Client: The target is a helix-turn-helix domain protein, with this sequence: MTQCERILKYLDEHGSITRAEAMSECGIANFTARVSDLRRDGVALDVETVTQKNRYGETVRFARYRREE

The starting antibody Fv, numbered sequentially along each chain, is: VH: QVQLQESGAELMKPGASVKLSCKTSGYTSTAIHLEWLKQRPGHGLEWVGEIIMGYNFRKYNEKFKGRATFTADTSSNMAYMQLSSLTTEDSAIYYCARIIVRGGIREDYWGQGTSVTVSS VL: DIVMTQSPSSLSVSAGEKVTLSCKSSQSLLDDFNGKNILAWYQQKPGQAPKLLIYGASTRASGVPDRFTGSGSGTDFTLTISSVQAEDLAVYYCQNSSRKPRTFGAGTKLELK

Folding the sequences together gives this model.
Amino acid sequence: MTQCERILKYLDEHGSITRAEAMSECGIANFTARVSDLRRDGVALDVETVTQKNRYGETVRFARYRREE
Amino acid sequence: QVQLQESGAELMKPGASVKLSCKTSGYTSTAIHLEWLKQRPGHGLEWVGEIIMGYNFRKYNEKFKGRATFTADTSSNMAYMQLSSLTTEDSAIYYCARIIVRGGIREDYWGQGTSVTVSS
Amino acid sequence: DIVMTQSPSSLSVSAGEKVTLSCKSSQSLLDDFNGKNILAWYQQKPGQAPKLLIYGASTRASGVPDRFTGSGSGTDFTLTISSVQAEDLAVYYCQNSSRKPRTFGAGTKLELK
């Protein structure tokens, strides 16, 4: 199962994916490159910026991806 | 220009299997997303499922699980749907469709449909 | 599976009249990911494949005339045809596109008097 296929399976099972989840759940170190590969191959991916506070009270922002219908 | 060409009408007996084809053109990607739909007169439209041809990804509507099988030949841009254990309830028009979303703009491309008739 | 309920099942109107078609979903179609209601409307004329009219509940697809307007949110959606034309004779389907399996309403058949 390729890394791109792991992303697709994770999206099918969980609805969305972040870089942290790609590393921890899918074993993917270069998530940005795999997103680029999927998009180049015509897989529609939507992205949102998630804003939240970390354990130190700091505002952090990260991308969350989902298949676009 | 994206175009989808589906195979011709099929006359089948109950219990048989049918394999429908969908040829895609006007696209150069190594992976092609296609969806399959069933339209039975009086019962509207049903989503059979989807395939991404360049990846090992297939998702089936549970209503068709175990009877529908999606395959593809990416070198010829051909997608196939095989439907097994046919009954008269499988008599329908079957569509392949390509839904493209880029930058939030959606375009649909539909094949012309394949009529399948199952009769004893 | 999200159940899509359309009303009325059929409608007979004169050319030039305004018509309103209703579509209700069993669950909200609001996608918190992008703030859009992921609902589509299709037109199907006799002997043809469905044609996309509206996506995202309110965005007209390319080439769709201005007389077609999609509105609504959450679970209640409306397709409005502001002045029905002869070529609008068709069955209209709403579709849940927010979750797989994609599901369709039973359709509203528009007939002209």

Consultant: Every structure and binding effect discussed here is a computer prediction, not a measurement.

Client: What does heavy Y27P/F57L with light D32Q do?

Consultant: Predicted affinity falls. Heavy F57 in CDR-H2 lies against the target's L8 and D12, whereas the smaller leucine reaches only L8. The other two positions give up marginal contacts, and heavy I52 and H33 also lose their hold on the target. Reduced helix coverage may matter, but the three substitutions cannot be separated. The starting design remains the parent.

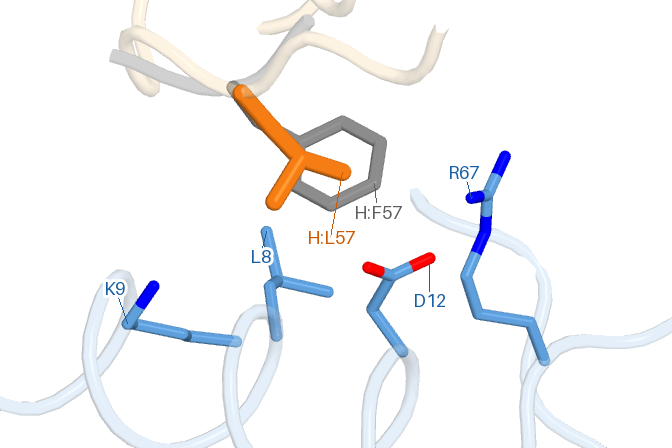
Heavy F57L is shown near target L8, K9, D12 and R67, with the old side chain gray, the new one orange and the target blue. Each close-up shows one of several predicted models, with close polar atoms joined by dashes; the text follows the consensus of the predictions, so the two can differ.

Client: How about heavy I52L/Y55Q?

Consultant: This mutant is predicted to bind more weakly, so it is dropped. Leucine preserves the contacts of heavy I52. Heavy Y55, however, spreads across target C4, E5, L8, L38 and D41; glutamine keeps its hydrogen bond to D41 but packs only against the two leucines. Hydrogen bonds from heavy S29, T30 and N56 also disappear. Losing the broad ring is a plausible cause, though untested alone here.

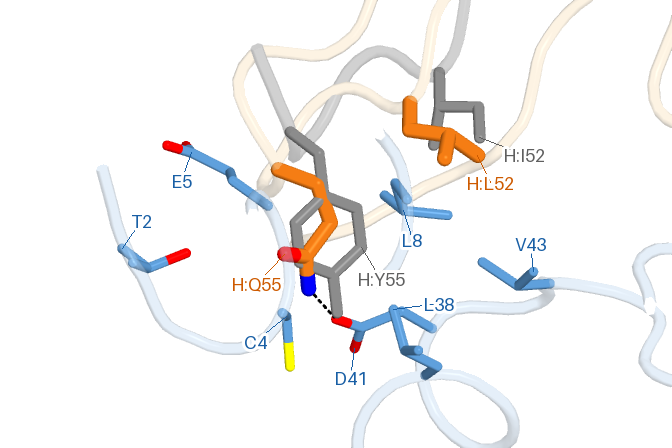
Heavy I52L/Y55Q is shown with target C4, E5, L8, L38, D41 and V43.

Client: And heavy I100V, in CDR-H3?

Consultant: Predicted affinity is about the same, and the parent stays. Neither side chain makes lasting contact with the target, so removing a methyl group seems to matter little.

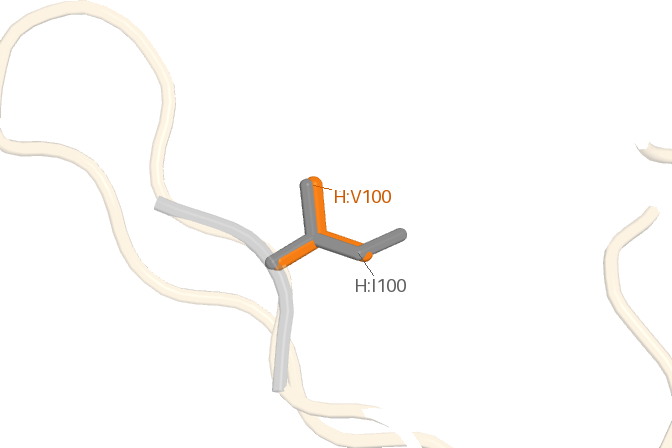
Heavy I100V is shown with no target residue near enough to draw.

Client: What happens with heavy T30R/A31Y, in CDR-H1?

Consultant: It ranks lower and is set aside. Tyrosine extends the reach of heavy position 31 from target D41 to L8 and V43, and both new residues form backbone hydrogen bonds with D41. But the threonine's hydrogen bond to D41 goes, and arginine forms no salt bridge in its place. Heavy S29 and H33 lose hydrogen bonds, and heavy I52 leaves L8. The added bulk may disturb the existing fit.

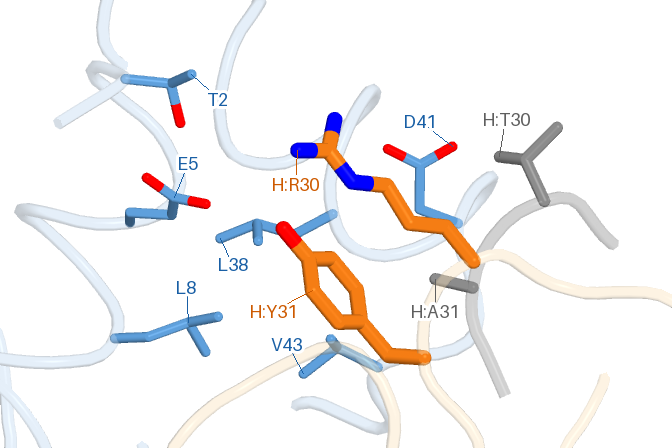
Heavy T30R/A31Y is shown with target residues including L8, D41 and V43.

Client: What about light T59K/S97Y?

Consultant: Predicted affinity rises, making this the new parent. Light S97 in CDR-L3 only grazes target E69, while tyrosine packs against it, probably because the ring reaches farther. Light position 59 makes no steady contact before or after. That points toward the tyrosine, although neither substitution is tested alone.

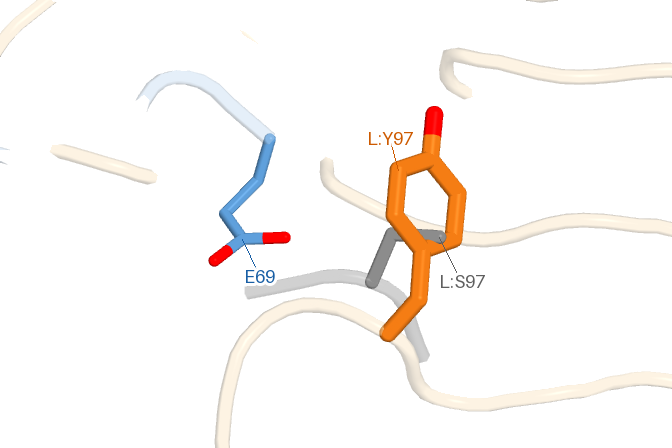
Light S97Y is shown beside target E69.

Client: How does heavy I52Q fare?

Consultant: It is a poorer predicted binder and is not kept. Glutamine trades isoleucine's contact with target L8 for a hydrogen bond to target R67. Meanwhile heavy E50 loses its salt bridge to R67, and heavy A31 its backbone bond to target D41. The new polar contact apparently does not repay those losses.

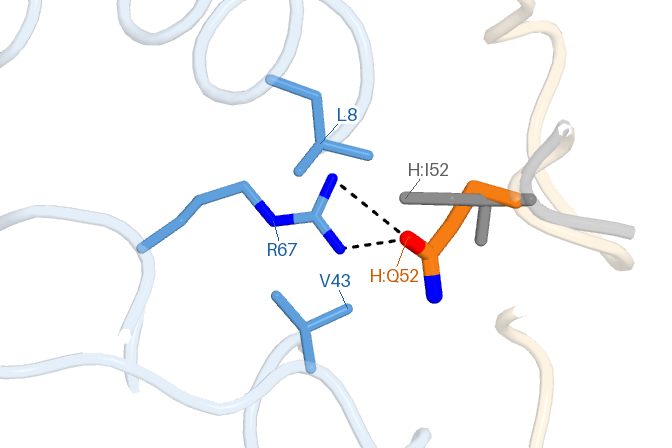
Heavy I52Q is shown with target L8, V43 and R67.

Client: What comes of heavy G54K/R102E/I105D?

Consultant: This mutant is predicted to bind more tightly and becomes the parent. Heavy G54 in CDR-H2 has no side chain to offer, whereas lysine rests against target D41 and forms a salt bridge with it. Neither CDR-H3 position touches the target steadily, before or after. Elsewhere, light K100 gains a salt bridge to target E69. Charge pairing on this acidic surface is a reasonable explanation, but the credit belongs to the set.

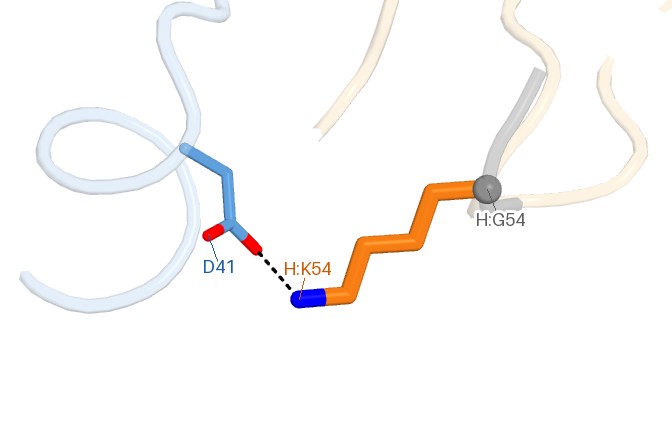
Heavy G54K is shown beside target D41.

Client: And heavy Y55F?

Consultant: It ranks about level, so the parent keeps tyrosine. Phenylalanine loses the hydrogen bond to target D41 but covers the same patch: C4, E5, L8, L38, D41 and V43. This suggests that the ring matters more than its hydroxyl.

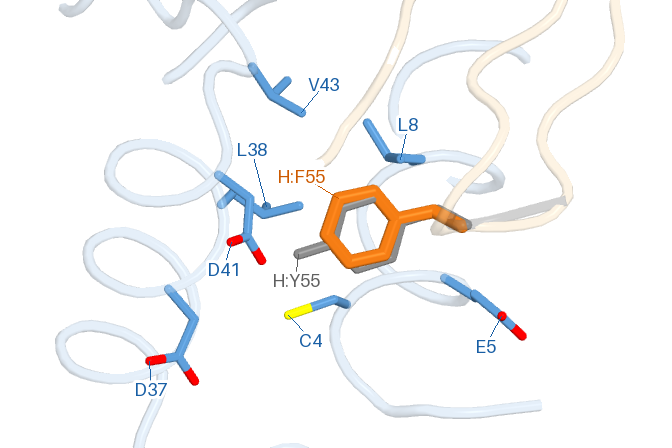
Heavy Y55F is shown with target C4, E5, L8, L38, D41 and V43.

Client: What does heavy I32K do?

Consultant: Predicted affinity increases, and the substitution is carried forward. Neither residue at this CDR-H1 position has a steady target contact, but the backbone of heavy G103 gains a hydrogen bond to target E68. The effect may be indirect, through loop shape or attraction to nearby acidic residues; the contacts do not settle it.

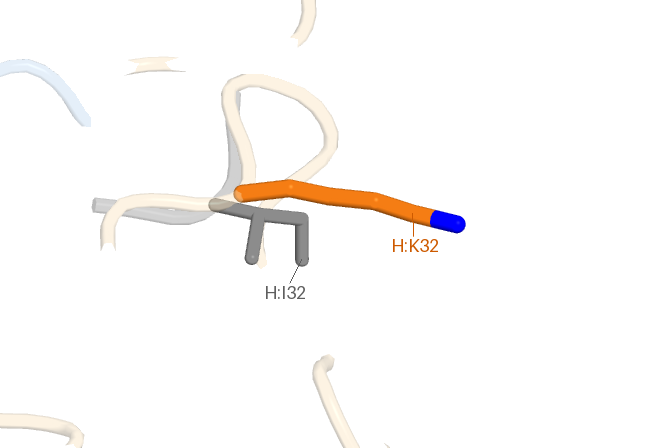
Heavy I32K is shown with no target residue within drawing range.

Client: How about heavy S29F?

Consultant: Predicted affinity is essentially unchanged, and serine stays. Its hydrogen bond to the backbone of target D41 gives way to ring packing against D41 and G42, seemingly an even trade.

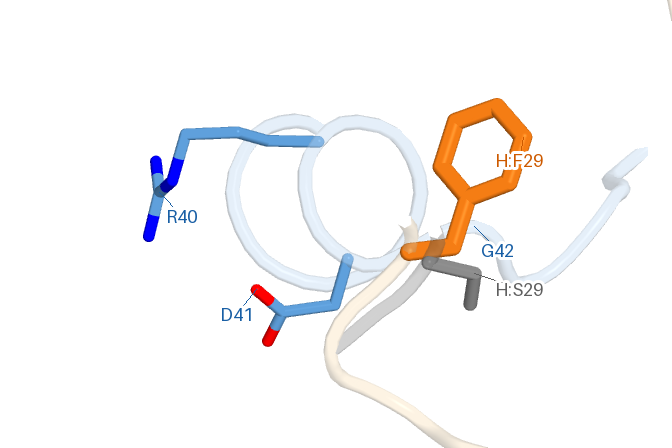
Heavy S29F is shown with target R40, D41 and G42.

Client: What about heavy Y55P?

Consultant: Predicted affinity decreases, so the parent stands. Proline still meets target C4, E5, L8 and L38, but no longer D41 or V43. Heavy S29 and T30 also lose their hydrogen bonds to D41. Since phenylalanine is tolerated, the missing hydroxyl is an unlikely cause; shorter reach or a constrained backbone fits better.

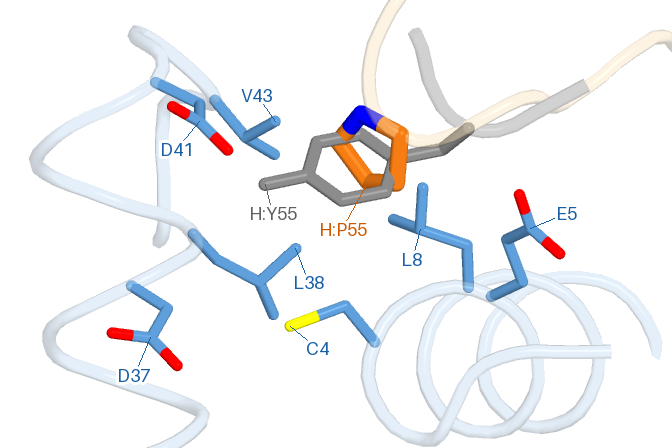
Heavy Y55P is shown with target C4, E5, L8, L38, D41 and V43.

Client: And heavy I52V?

Consultant: It is predicted to bind far more weakly and is discarded. In this parent, isoleucine only brushes target L8 and R67. Valine brushes R67 alone, and heavy N56 loses its hydrogen bond to target E5. These small changes hardly explain so large a drop, though isoleucine may help support CDR-H2.

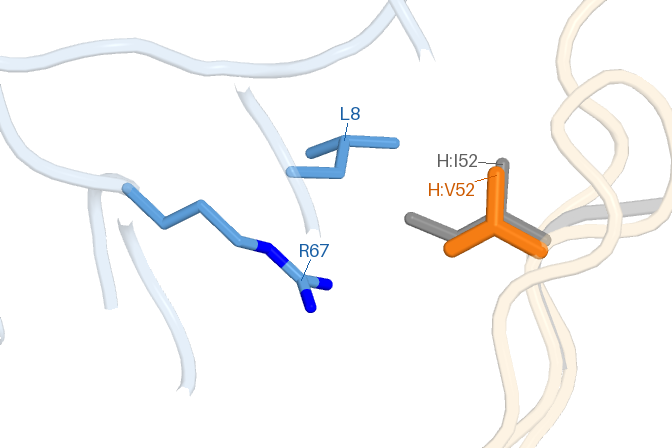
Heavy I52V is shown with target L8 and R67.

Client: What happens with heavy T30R/A31L/I52W?

Consultant: It ranks far lower, leaving the parent in place. Tryptophan packs against target G42, V43 and R67, but heavy positions 30 and 31 lose all steady contact, including their hydrogen bonds to target D41. Heavy S29 and N56 lose hydrogen bonds too. Three larger side chains may push CDR-H1 out of position, though no single one can be blamed.

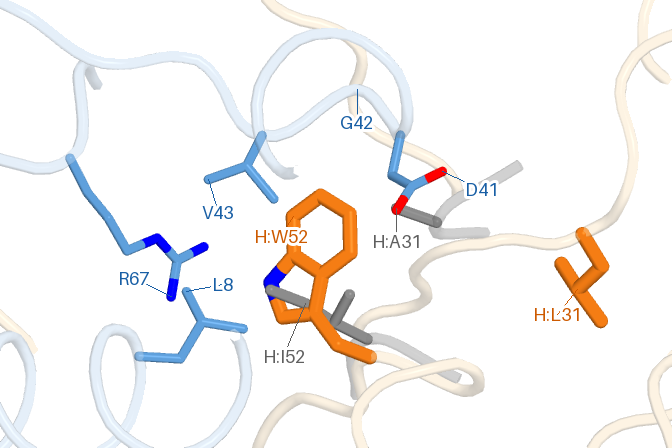
Heavy A31L/I52W is shown with target L8, D41, G42, V43 and R67.

Client: How does light Y97D/R102Y fare?

Consultant: Predicted affinity falls sharply, and neither substitution is kept. Both CDR-L3 positions face target E69. Aspartate replaces the packed ring with a glancing contact and a like charge, while tyrosine replaces arginine's salt bridge with packing alone. The backbones of heavy G103 and G104 also let go of target E68. Together, the changes probably make this site less welcoming to the target's acidic tail.

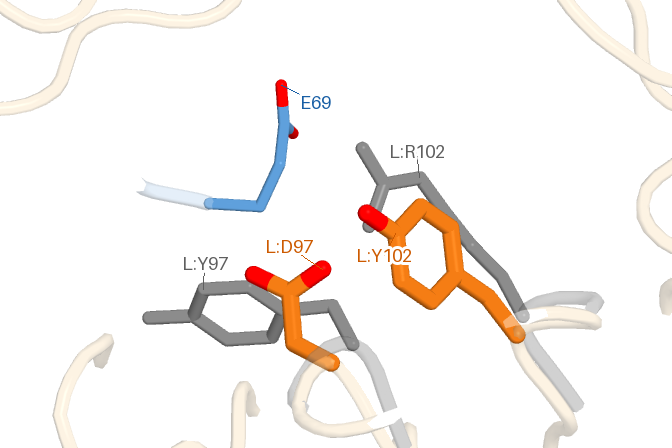
Light Y97D/R102Y is shown around target E69.

Client: What about heavy E50I with light N34T?

Consultant: This is a much poorer predicted binder, and it is dropped. In the parent, heavy E50 forms a salt bridge with target R67, while light N34 just skims target D46 and R66. Isoleucine cannot supply that charge, making it the likelier culprit. However, the mutant has no reliably predicted binding arrangement, so its contacts cannot be read.

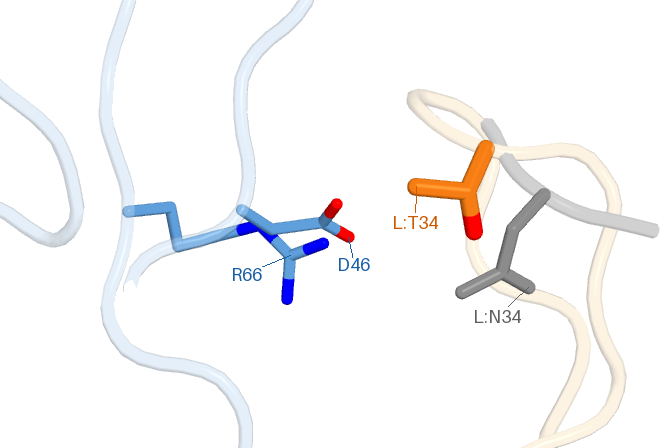
Light N34T is shown with target D46 and R66.

Client: Which design is best overall?

Consultant: It is the parent carrying heavy I32K/G54K/R102E/I105D and light T59K/S97Y. It ranks far above the start, and its interface is predicted with confidence. Its sequence is: VH: QVQLQESGAELMKPGASVKLSCKTSGYTSTAKHLEWLKQRPGHGLEWVGEIIMKYNFRKYNEKFKGRATFTADTSSNMAYMQLSSLTTEDSAIYYCARIIVEGGDREDYWGQGTSVTVSS VL: DIVMTQSPSSLSVSAGEKVTLSCKSSQSLLDDFNGKNILAWYQQKPGQAPKLLIYGASKRASGVPDRFTGSGSGTDFTLTISSVQAEDLAVYYCQNYSRKPRTFGAGTKLELK

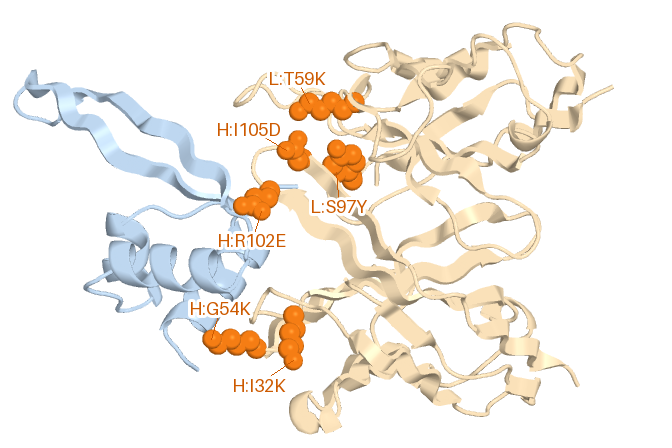
The final complex is shown with the target pale blue, the binder pale orange and the side chains that differ from the start as orange spheres.

Client: What does this target want from a binder?

Consultant: The predictions favor an aromatic ring, tyrosine or phenylalanine, at heavy position 55, covering the helical patch around target L8 and L38. Heavy F57 extends that cover, and heavy K59 pairs with target D12. Around target D41, they favor the small heavy T30 and A31 for hydrogen bonding, with heavy K54 supplying positive charge. Heavy position 29 accepts serine or phenylalanine.

Toward the target's C-terminus, the favored design matches charges: heavy E50 with target R67, light D31 with target R66, and light K100 and R102 with target E69. Light Y97 packs against E69, light F33 against the neighboring strands, and the CDR-H3 backbone bonds to target E68.

Keep isoleucine at heavy position 52, since every mutant replacing it ranks lower, and lysine at heavy 32, despite its lack of direct contact. The predictions argue against bulk at heavy 30 and 31, losing the ring at heavy 55, an acid facing E69, and removing the charged partners of R67 and E69, though much of that evidence comes from combined substitutions.